The target is a GNAT family acetyltransferase from Harryflintia acetispora: MAQQDRMFDIPGFTYFSSGNDYTGGCHGFRYKLYLKDDLHAAWWEDDLCFEKCTIREEETFPADADGLTAAIAWLRERAPF

The starting antibody Fv, with its heavy chain (HC) and light chain (LC) each numbered sequentially: VH: QVQLQESGPGLVKPSETLSVTCTVSGGSISSSSYKWGWIRQPPGKGLEWIGSIFYTGRANYNPSLKSRVTISVDTSKNQFSLKLSSVTAADTAVYYCARKQLGYYVSEGKPPTGYFAHWGQGTLVTVSS VL: DIQMTQSPSTLSASVGDSVTITCRASQSIYNLLAWYQQKPGKAPKLLIYKASNLLSGVPSRFSGSGSGTEFTLTISSLQPDDFATYYCQQNLLLPRTFGQGTKLEIK

Co-folded model of the target and the binder:
Amino acid sequence: MAQQDRMFDIPGFTYFSSGNDYTGGCHGFRYKLYLKDDLHAAWWEDDLCFEKCTIREEETFPADADGLTAAIAWLRERAPF
Amino acid sequence: QVQLQESGPGLVKPSETLSVTCTVSGGSISSSSYKWGWIRQPPGKGLEWIGSIFYTGRANYNPSLKSRVTISVDTSKNQFSLKLSSVTAADTAVYYCARKQLGYYVSEGKPPTGYFAHWGQGTLVTVSS
Amino acid sequence: DIQMTQSPSTLSASVGDSVTITCRASQSIYNLLAWYQQKPGKAPKLLIYKASNLLSGVPSRFSGSGSGTEFTLTISSLQPDDFATYYCQQNLLLPRTFGQGTKLEIK
Repeated sequence: MAQQDRMFDIPGFTYFSSGNDYTGGCHGFRYKLYLKDDLHAAWWEDDLCFEKCTIREEETFPADADGLTAAIAWLRERAPF
Repeated sequence: QVQLQESGPGLVKPSETLSVTCTVSGGSISSSSYKWGWIRQPPGKGLEWIGSIFYTGRANYNPSLKSRVTISVDTSKNQFSLKLSSVTAADTAVYYCARKQLGYYVSEGKPPTGYFAHWGQGTLVTVSS
Repeated sequence: DIQMTQSPSTLSASVGDSVTITCRASQSIYNLLAWYQQKPGKAPKLLIYKASNLLSGVPSRFSGSGSGTEFTLTISSLQPDDFATYYCQQNLLLPRTFGQGTKLEIK
């Protein structure tokens, strides 16, 4: 498997609609996906967790499976690996 | 302020390789905060995204050109380059290099990210026998 | 690929008029759309990002709206400097794709 495929082995939308957040990353690239009204995707580059980091970028997507597919594509484009 | 400048031969023969280099000044190419792109525009026509690259060498290409295109980075010269092989008259265009900013510091507001906001002036490359 | 279709292809107007240019995407791109202005012999200039956010330094007479598949660029009280070609660009998926352009000409 390519390194990006392993980094972005993200659960389906039901995982999030059940109240779970998902975080991942490698090589200093970190990301988070979570629901808060919409589906939120955020990424950053440092050792800190999402709540204490300087957010590098954040975007919102519809809270459904198509929105999750779009959010994952958005994150894949941001990874420099 | 960052400045981008395209350079290369203005005339290329059919079946040969088109090559353009973008020189970056006023900022470093060696940063994960930026993605570097090539966009072209045939005379009198619209814009076509060719591809983009991180300074790490990770690139994405337009599928319509992927078999013929290579984008590369030379961090020691603060440059990135485009090569397009097996050219025809259809490849005659103005070639632009551009920078896309990714990310922001929360304390500094939200600048535009994810979009090509800085462009070179463009260089015309003509494919002619 | 996501297809972007602009209308009209050419628009004639006078200084002081208000004009609207539309852009349609072949699938939902949410609000991930940019508008560029291009003058002859010059590179495109980013005006609007995320459908409605003006870049710093862009006059307030420019505005963008829309989401999903249909977007508009509105220029109120046209100035001589506004006669140019305008492109929309979707920012959701690769390959990045542009509309074919709308040329705004002086009447």

All structures and binding effects described here are inferred by computation, not observed in experiments.

## Variant 1: HC 102 and LC 32

HC Leu102 in CDR-H3 rests against target Trp43 and Arg78, and LC Leu32 in CDR-L1 against target Glu59. Suppose someone swaps in HC L102F + LC L32G. Would that be an upgrade for binding?

No, it is a large predicted downgrade, with no reliable bound structure. Phenylalanine may crowd its site while glycine gives up packing, but their effects cannot be separated. The starting design remains the parent, the best design so far and the base for the next variant.

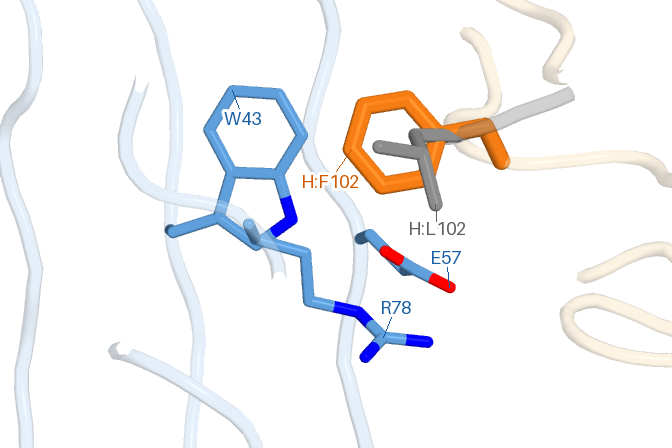
HC L102F is shown with the old side chain in gray, the new one in orange, and target Trp43, Glu57 and Arg78 in blue. These views use one predicted model apiece and draw its polar contacts as dashes; the text goes by what most predictions agree on, which may be fewer bonds.

## Variant 2: HC 103 and LC 96

HC Gly103 in CDR-H3 hydrogen-bonds to target Arg56, backbone to backbone. LC Arg96 in CDR-L3 forms a salt bridge with target Glu77, close to the like-charged target Arg78. Could HC G103W + LC R96T weaken the interaction?

Yes, it is predicted to weaken it greatly, and no dependable complex emerges. Tryptophan may not fit where glycine does, and threonine cannot keep the salt bridge.

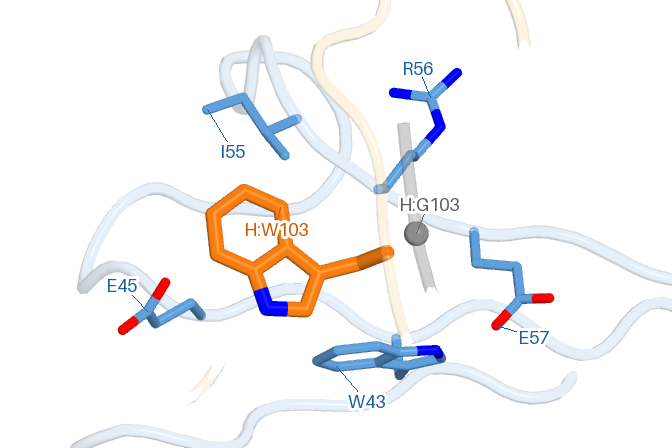
HC G103W is shown with target Trp43, Ile55, Arg56 and Glu57.

## Variant 3: HC 58 and HC 103

HC Arg58 in CDR-H2 hydrogen-bonds to target Gln4 and the backbone of target Arg76, Ala79 and Phe81, and lies against target Pro80 and Phe81. HC Gly103 pairs with the target Arg56 backbone. Is HC R58N + HC G103A worth pursuing for binding?

No, it is predicted to bind worse. Its placement is uncertain, but asparagine is probably too short to span arginine's partners, and alanine may restrict the loop.

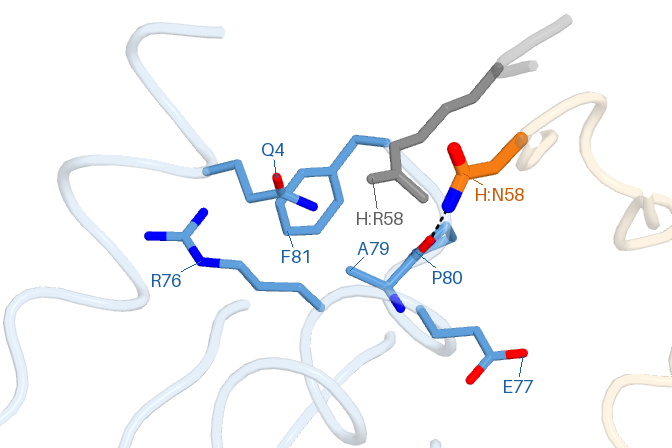
HC R58N is shown with target Gln4, Arg76, Ala79, Pro80 and Phe81.

## Variant 4: LC 96

LC Arg96 faces a target helix, pairing with its Glu77 while sitting near its Arg78. Would swapping in LC R96Y alone be an upgrade?

No, it is a computed downgrade, and the new contacts cannot be read with confidence. In this parent, losing the salt bridge may cost more than relieving the repulsion gains.

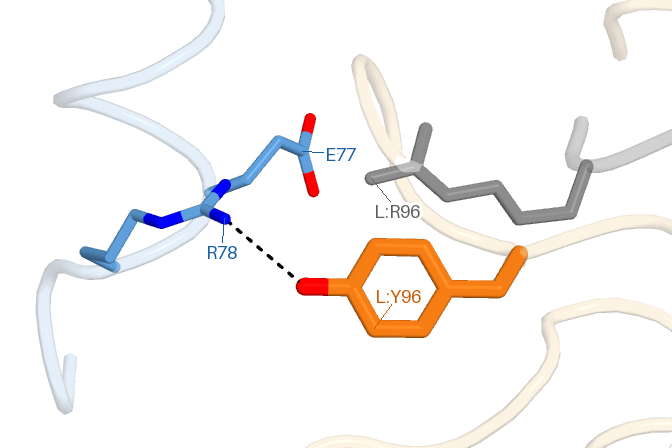
LC R96Y is shown with target Glu77 and Arg78.

## Variant 5: HC 107

HC Ser107 in CDR-H3 makes no lasting contact with the target. Could HC S107D weaken the interaction?

Yes, predicted binding falls sharply, with no settled binding mode. The contacts do not explain this. Added negative charge might repel the acidic target or reshape the loop.

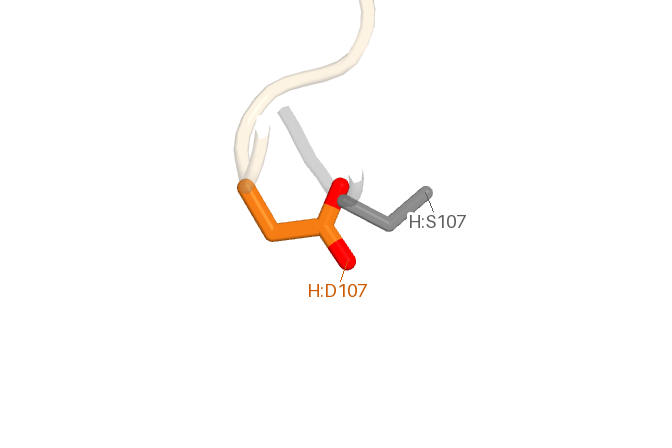
HC S107D is shown, with no target residue close enough to draw.

## Variant 6: LC 93 and LC 94

In CDR-L3, LC Leu93 grazes target Ala73 and LC Leu94 leans on target Glu77. Is LC L93Y + LC L94Y worth pursuing?

Not for binding, which is predicted to stay about the same, so the parent is kept. LC Tyr93 only brushes target Ala70 and Ala73, and LC Tyr94 keeps the Glu77 contact. LC Leu92 gains packing with target Ala70, while HC Tyr105 loses it with target Thr54 and LC Tyr30 with target Phe61. These shifts may cancel out.

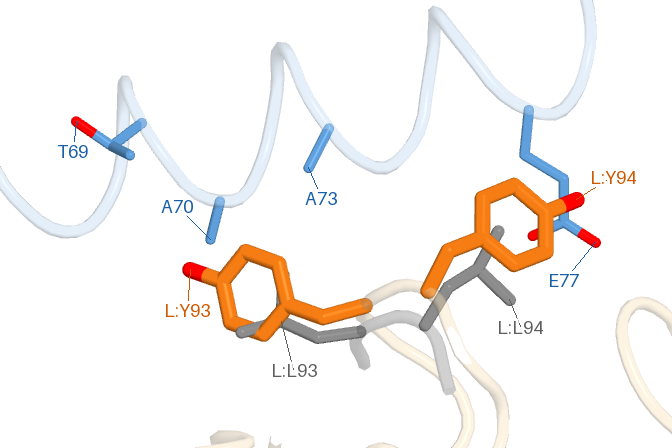
LC L93Y + LC L94Y is shown with target Thr69, Ala70, Ala73 and Glu77.

## Variant 7: HC 102 and LC 96

HC Leu102 touches target Trp43 and Arg78, and LC Arg96 pairs with target Glu77. Suppose someone swaps in HC L102F + LC R96Q. Would binding improve?

No, the prediction is a steep downgrade, without a trustworthy complex. Glutamine removes the charge pairing, and phenylalanine may again be too bulky, though it is never tested alone.

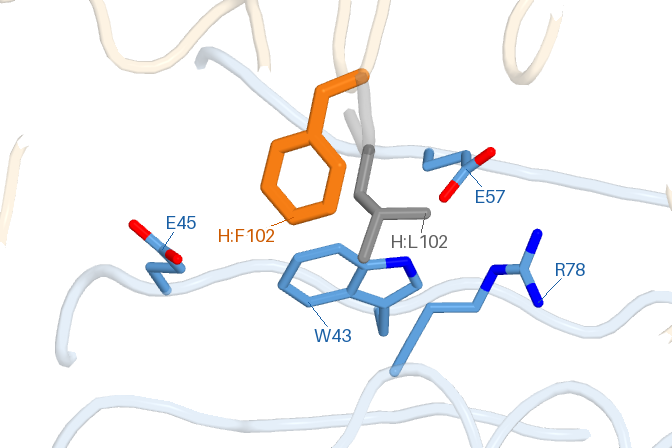
HC L102F is shown with target Trp43, Glu45, Glu57 and Arg78.

## Variant 8: HC 33 and HC 105

HC Ser33 in CDR-H1 hydrogen-bonds to target Arg56, and HC Tyr105 in CDR-H3 lies against target Thr54. Could HC S33D + HC Y105Q weaken the interaction?

Yes, it is expected to weaken it severely, and the bound arrangement is unresolved. Aspartate could in principle pair with arginine, but the target's acidic residues may oppose it. Losing the tyrosine ring could also be responsible.

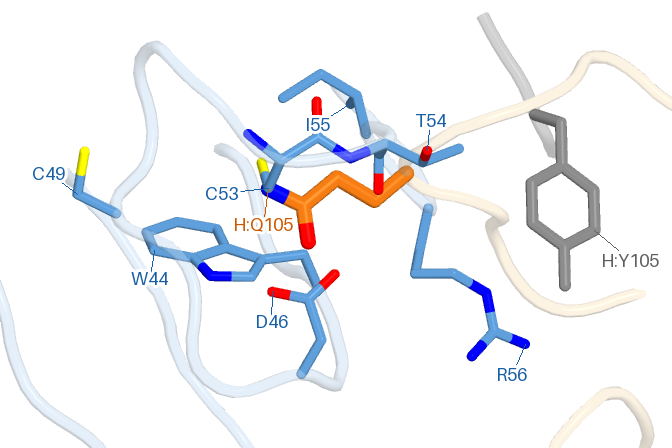
HC Y105Q is overlaid on the parent's pose, near target Cys53, Thr54, Ile55 and Arg56.

## Variant 9: HC 102 and LC 30

HC Leu102 meets target Trp43 and Arg78, while LC Tyr30 in CDR-L1 covers target Phe61, Pro62 and Ala70. Is HC L102I + LC Y30D worth pursuing for binding?

No, it is predicted to bind far worse and cannot be placed reliably. Aspartate probably suits that nonpolar patch poorly, and isoleucine's branching near the backbone may add strain.

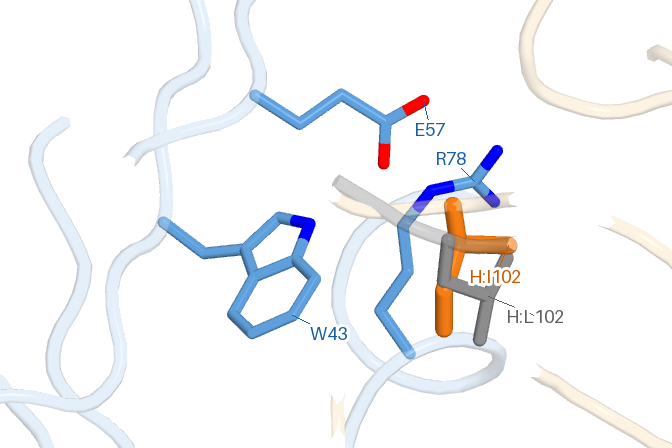
HC L102I is shown with target Trp43, Glu57 and Arg78.

## Variant 10: HC 33 and LC 96

HC Ser33 hydrogen-bonds to target Arg56, and LC Arg96 forms its salt bridge with target Glu77. Suppose someone swaps in HC S33L + LC R96Y. Would that be an upgrade?

Yes, it is a predicted upgrade, and this variant becomes the parent. HC Leu33 packs against target Ile55, and LC Tyr96 both hydrogen-bonds to target Glu77 and rests on it. LC Tyr30 gains a hydrogen bond to the target Asp66 backbone, and LC Leu92 reaches target Ala70. Lost are the HC Arg58 bond to target Arg76 and the packing of HC Leu102 with target Trp43 and LC Tyr30 with target Phe61.

Since LC R96Y alone fares worse, HC Leu33 appears to tip the balance, plausibly through its hydrophobic contact. Whether the tyrosine helps alongside it is unknown, because HC S33L is never tried alone.

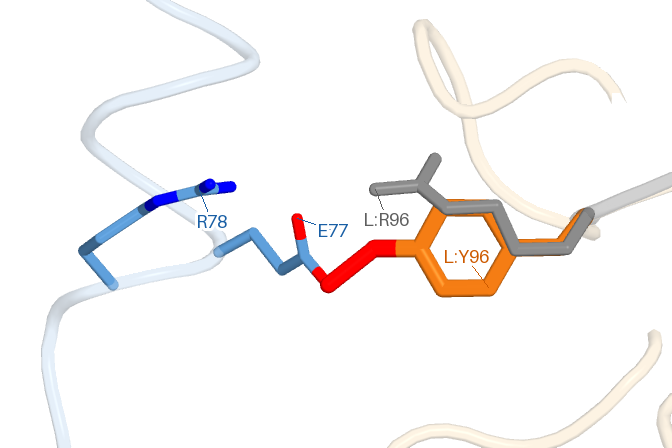
LC R96Y is shown beside target Glu77 and Arg78.

## Variant 11: HC 56 and HC 105

HC Thr56 in CDR-H2 hydrogen-bonds to the target Pro80 backbone, and HC Tyr105 now sits on target Ile55. Could HC T56S + HC Y105K weaken the interaction?

Yes, computed binding is much weaker, with no clear bound structure. Serine keeps a hydroxyl but loses a methyl group, and lysine may be a poor substitute for a ring beside isoleucine. Either could contribute.

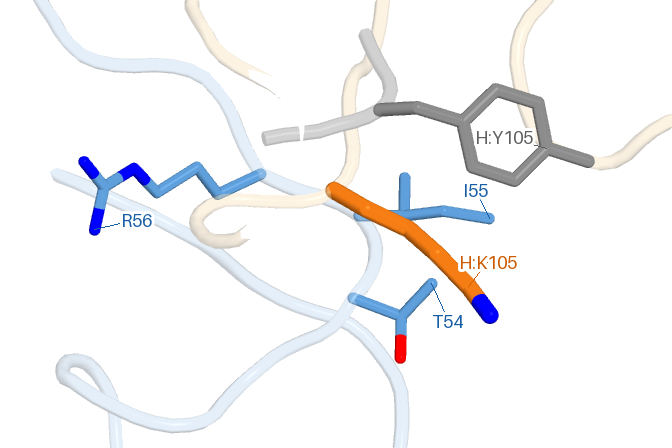
HC Y105K is overlaid on the parent's pose, near target Thr54, Ile55 and Arg56.

## Variant 12: HC 106

HC Val106 in CDR-H3 nestles against target Cys53 and Arg56 and shares a backbone hydrogen bond with target Thr54. Is HC V106Y worth pursuing for binding?

No, it is expected to bind far worse, and its position on the target is uncertain. Compact valine favors an extended backbone, and a large ring may disrupt this close pairing.

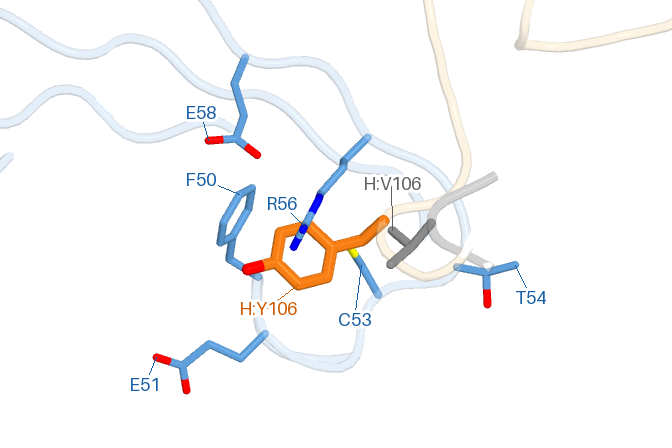
HC V106Y is overlaid on the parent's pose, near target Phe50, Cys53, Thr54 and Arg56.

## Variant 13: HC 58

HC Arg58 hydrogen-bonds to the backbone of target Ala79 and Phe81 and lies along target Pro80 and Phe81. Would swapping in HC R58L be an upgrade?

No, it is a large modelled downgrade that leaves no convincing complex. Leucine can pack, but its side chain cannot donate hydrogen bonds, which suggests that arginine's reach and polar tip matter here.

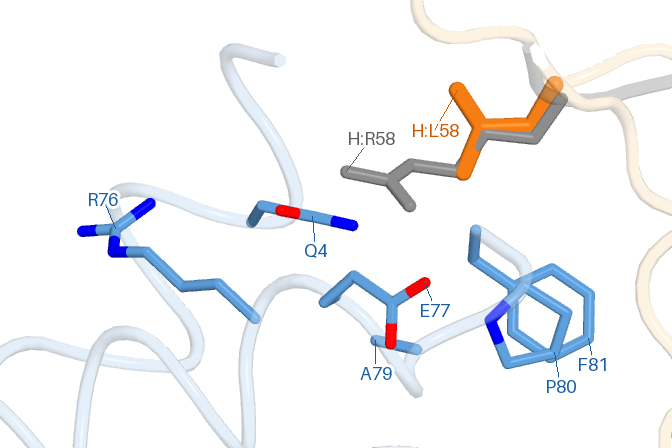
HC R58L is shown with target Gln4, Arg76, Ala79, Pro80 and Phe81.

## Variant 14: HC 54

HC Phe54 in CDR-H2 lies across target Glu77, Arg78, Ala79 and Pro80, where the helix ends. Could HC F54R weaken the interaction?

Yes, it is predicted to weaken it. HC Arg54 forms a salt bridge with target Glu45 and a hydrogen bond to the target Arg78 backbone. However, HC Leu33 loses its packing with target Ile55, and HC Val106 loses both its target Cys53 contact and its backbone bond to target Thr54. The new polar contacts apparently cannot repay these losses and the missing ring.

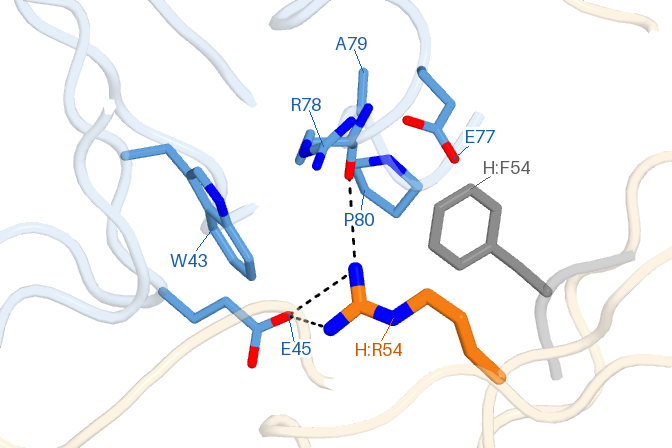
HC F54R is shown with target Glu45, Glu77, Arg78, Ala79 and Pro80.

## Variant 15: HC 114

HC Gly114 in CDR-H3 only skims target Glu57 and Arg78. Is HC G114Y worth pursuing for binding?

No, predicted binding is far worse, and no reliable arrangement is found. Light contact need not mean spare room: the loop may depend on glycine's small size or backbone freedom.

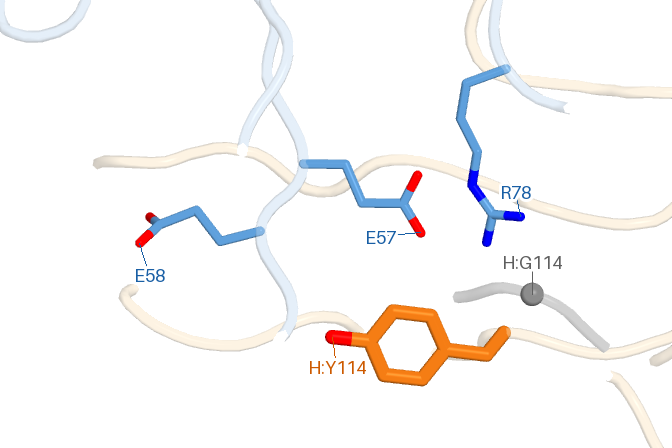
HC G114Y is overlaid on the parent's pose, near target Glu57, Glu58 and Arg78.

## Variant 16: HC 56 and HC 104

HC Thr56 hydrogen-bonds to the target Pro80 backbone. HC Tyr104 in CDR-H3 pairs with the target Arg56 backbone and packs against target Arg56 and Glu57. Suppose someone swaps in HC T56I + HC Y104V. Would that be an upgrade?

No, it is a major predicted downgrade. HC Ile56 trades the hydrogen bond for packing with target Phe81, while HC Val104 keeps only the backbone bond. HC Leu33, HC Val106 and LC Leu92 also lose packing with target Ile55, Cys53 and Ala70, respectively. The missing hydroxyl, the missing ring or both may loosen the fit.

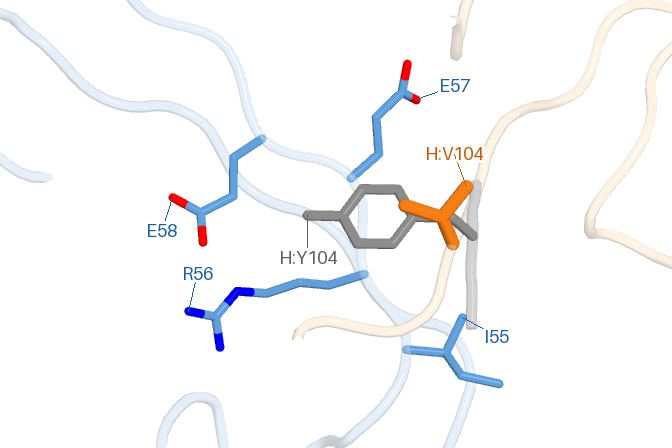
HC Y104V is shown with target Ile55, Arg56, Glu57 and Glu58.

## Variant 17: LC 32

In this parent, LC Leu32 makes only glancing contact with Glu59 and Phe61 on a target strand. Could LC L32F weaken the interaction?

Unlikely; it is predicted to strengthen it, and this variant becomes the parent. LC Phe32 packs against both residues, probably because its broad ring fills space that leucine leaves open. HC Lys35 and HC Arg58 gain hydrogen bonds to the backbone of target Glu77 and Arg76, respectively, and HC Thr56 settles against target Pro80. In exchange, LC Tyr30 loses its bond to target Asp66, and both it and LC Leu92 lose packing with target Ala70.

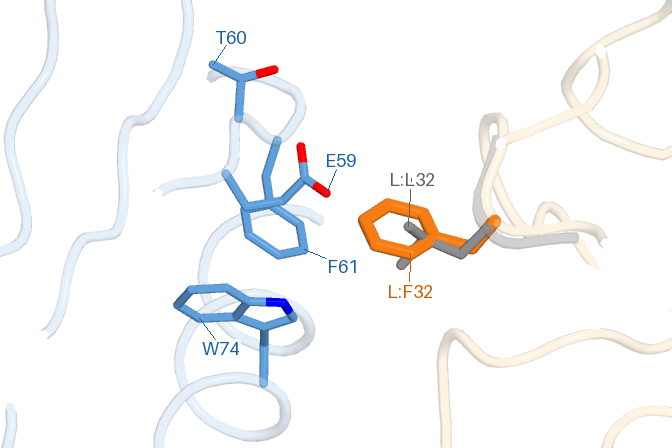
LC L32F is shown with target Glu59, Thr60, Phe61 and Trp74.

## Variant 18: HC 33 and HC 103

HC Leu33 rests on target Ile55, while HC Gly103 now only brushes target Trp43, Arg56 and Glu57. Is HC L33V + HC G103P worth pursuing for binding?

No, it is computed to bind far worse. HC Pro103 packs against target Trp43, Ile55 and Arg56, HC Lys110 gains polar contacts with target Glu58 and Glu59, and LC Tyr30 regains its bond to target Asp66. Yet HC Val33 scarcely reaches target Ile55, and HC Phe54, Thr56 and Arg58 lose contacts with target Glu77, Pro80 and Arg76, respectively. The shorter valine or rigid proline may shift the antibody at the expense of CDR-H2.

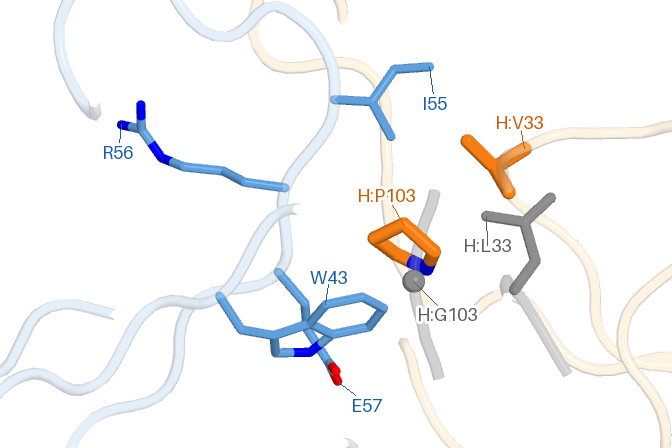
HC L33V + HC G103P is shown with target Trp43, Ile55, Arg56 and Glu57.

## What this target wants

The best design carries HC S33L + LC L32F + LC R96Y. It is predicted to bind far better than the start, with moderate confidence in its modelled interface.

Its sequence is: VH: QVQLQESGPGLVKPSETLSVTCTVSGGSISSSLYKWGWIRQPPGKGLEWIGSIFYTGRANYNPSLKSRVTISVDTSKNQFSLKLSSVTAADTAVYYCARKQLGYYVSEGKPPTGYFAHWGQGTLVTVSS VL: DIQMTQSPSTLSASVGDSVTITCRASQSIYNFLAWYQQKPGKAPKLLIYKASNLLSGVPSRFSGSGSGTEFTLTISSLQPDDFATYYCQQNLLLPYTFGQGTKLEIK

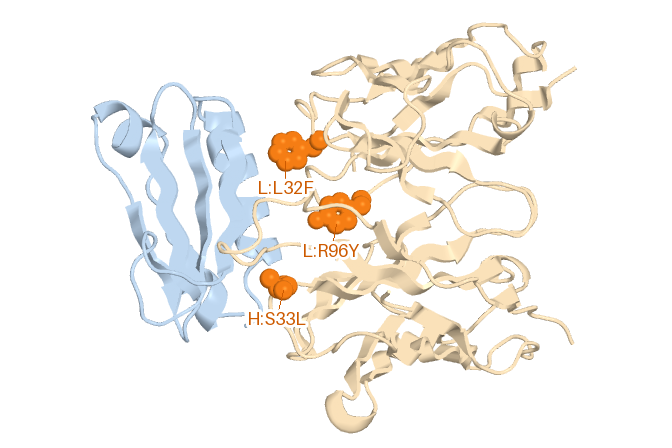
The whole final complex is shown with the target in pale blue, the binder in pale orange and the side chains that differ from the start as orange spheres.

The predictions favor a binder that holds two regions of the target. Along the loop and strand from target Cys53 to Phe61, HC Tyr104 and HC Val106 pair with the backbone, HC Thr113 hydrogen-bonds to target Glu57, and LC Lys50 forms a salt bridge with target Glu59. Hydrophobic side chains with enough reach are favored here: leucine at HC 33, which joins HC Tyr105 on target Ile55, and phenylalanine at LC 32 against target Glu59 and Phe61.

From target Arg76 to Phe81, the predictions favor an aromatic ring at HC 54 and arginine at HC 58, with HC Thr56 adding a hydrogen bond to the backbone and HC Leu102 resting on target Arg78. Target Glu77 takes a salt bridge from HC Lys100 and hydrogen bonds from HC Lys35 and LC Tyr96, although that tyrosine appears in an improved design only together with HC Leu33.

The predictions argue against bulky rings at HC 106 and HC 114, negative charge at HC 107, arginine at HC 54 and a purely nonpolar side chain at HC 58. They also favor leaving HC Thr56 and HC Leu102 through Tyr105 alone, though that evidence comes only from paired changes. Overall, new contacts tend to improve predicted binding only when the hold on both regions survives.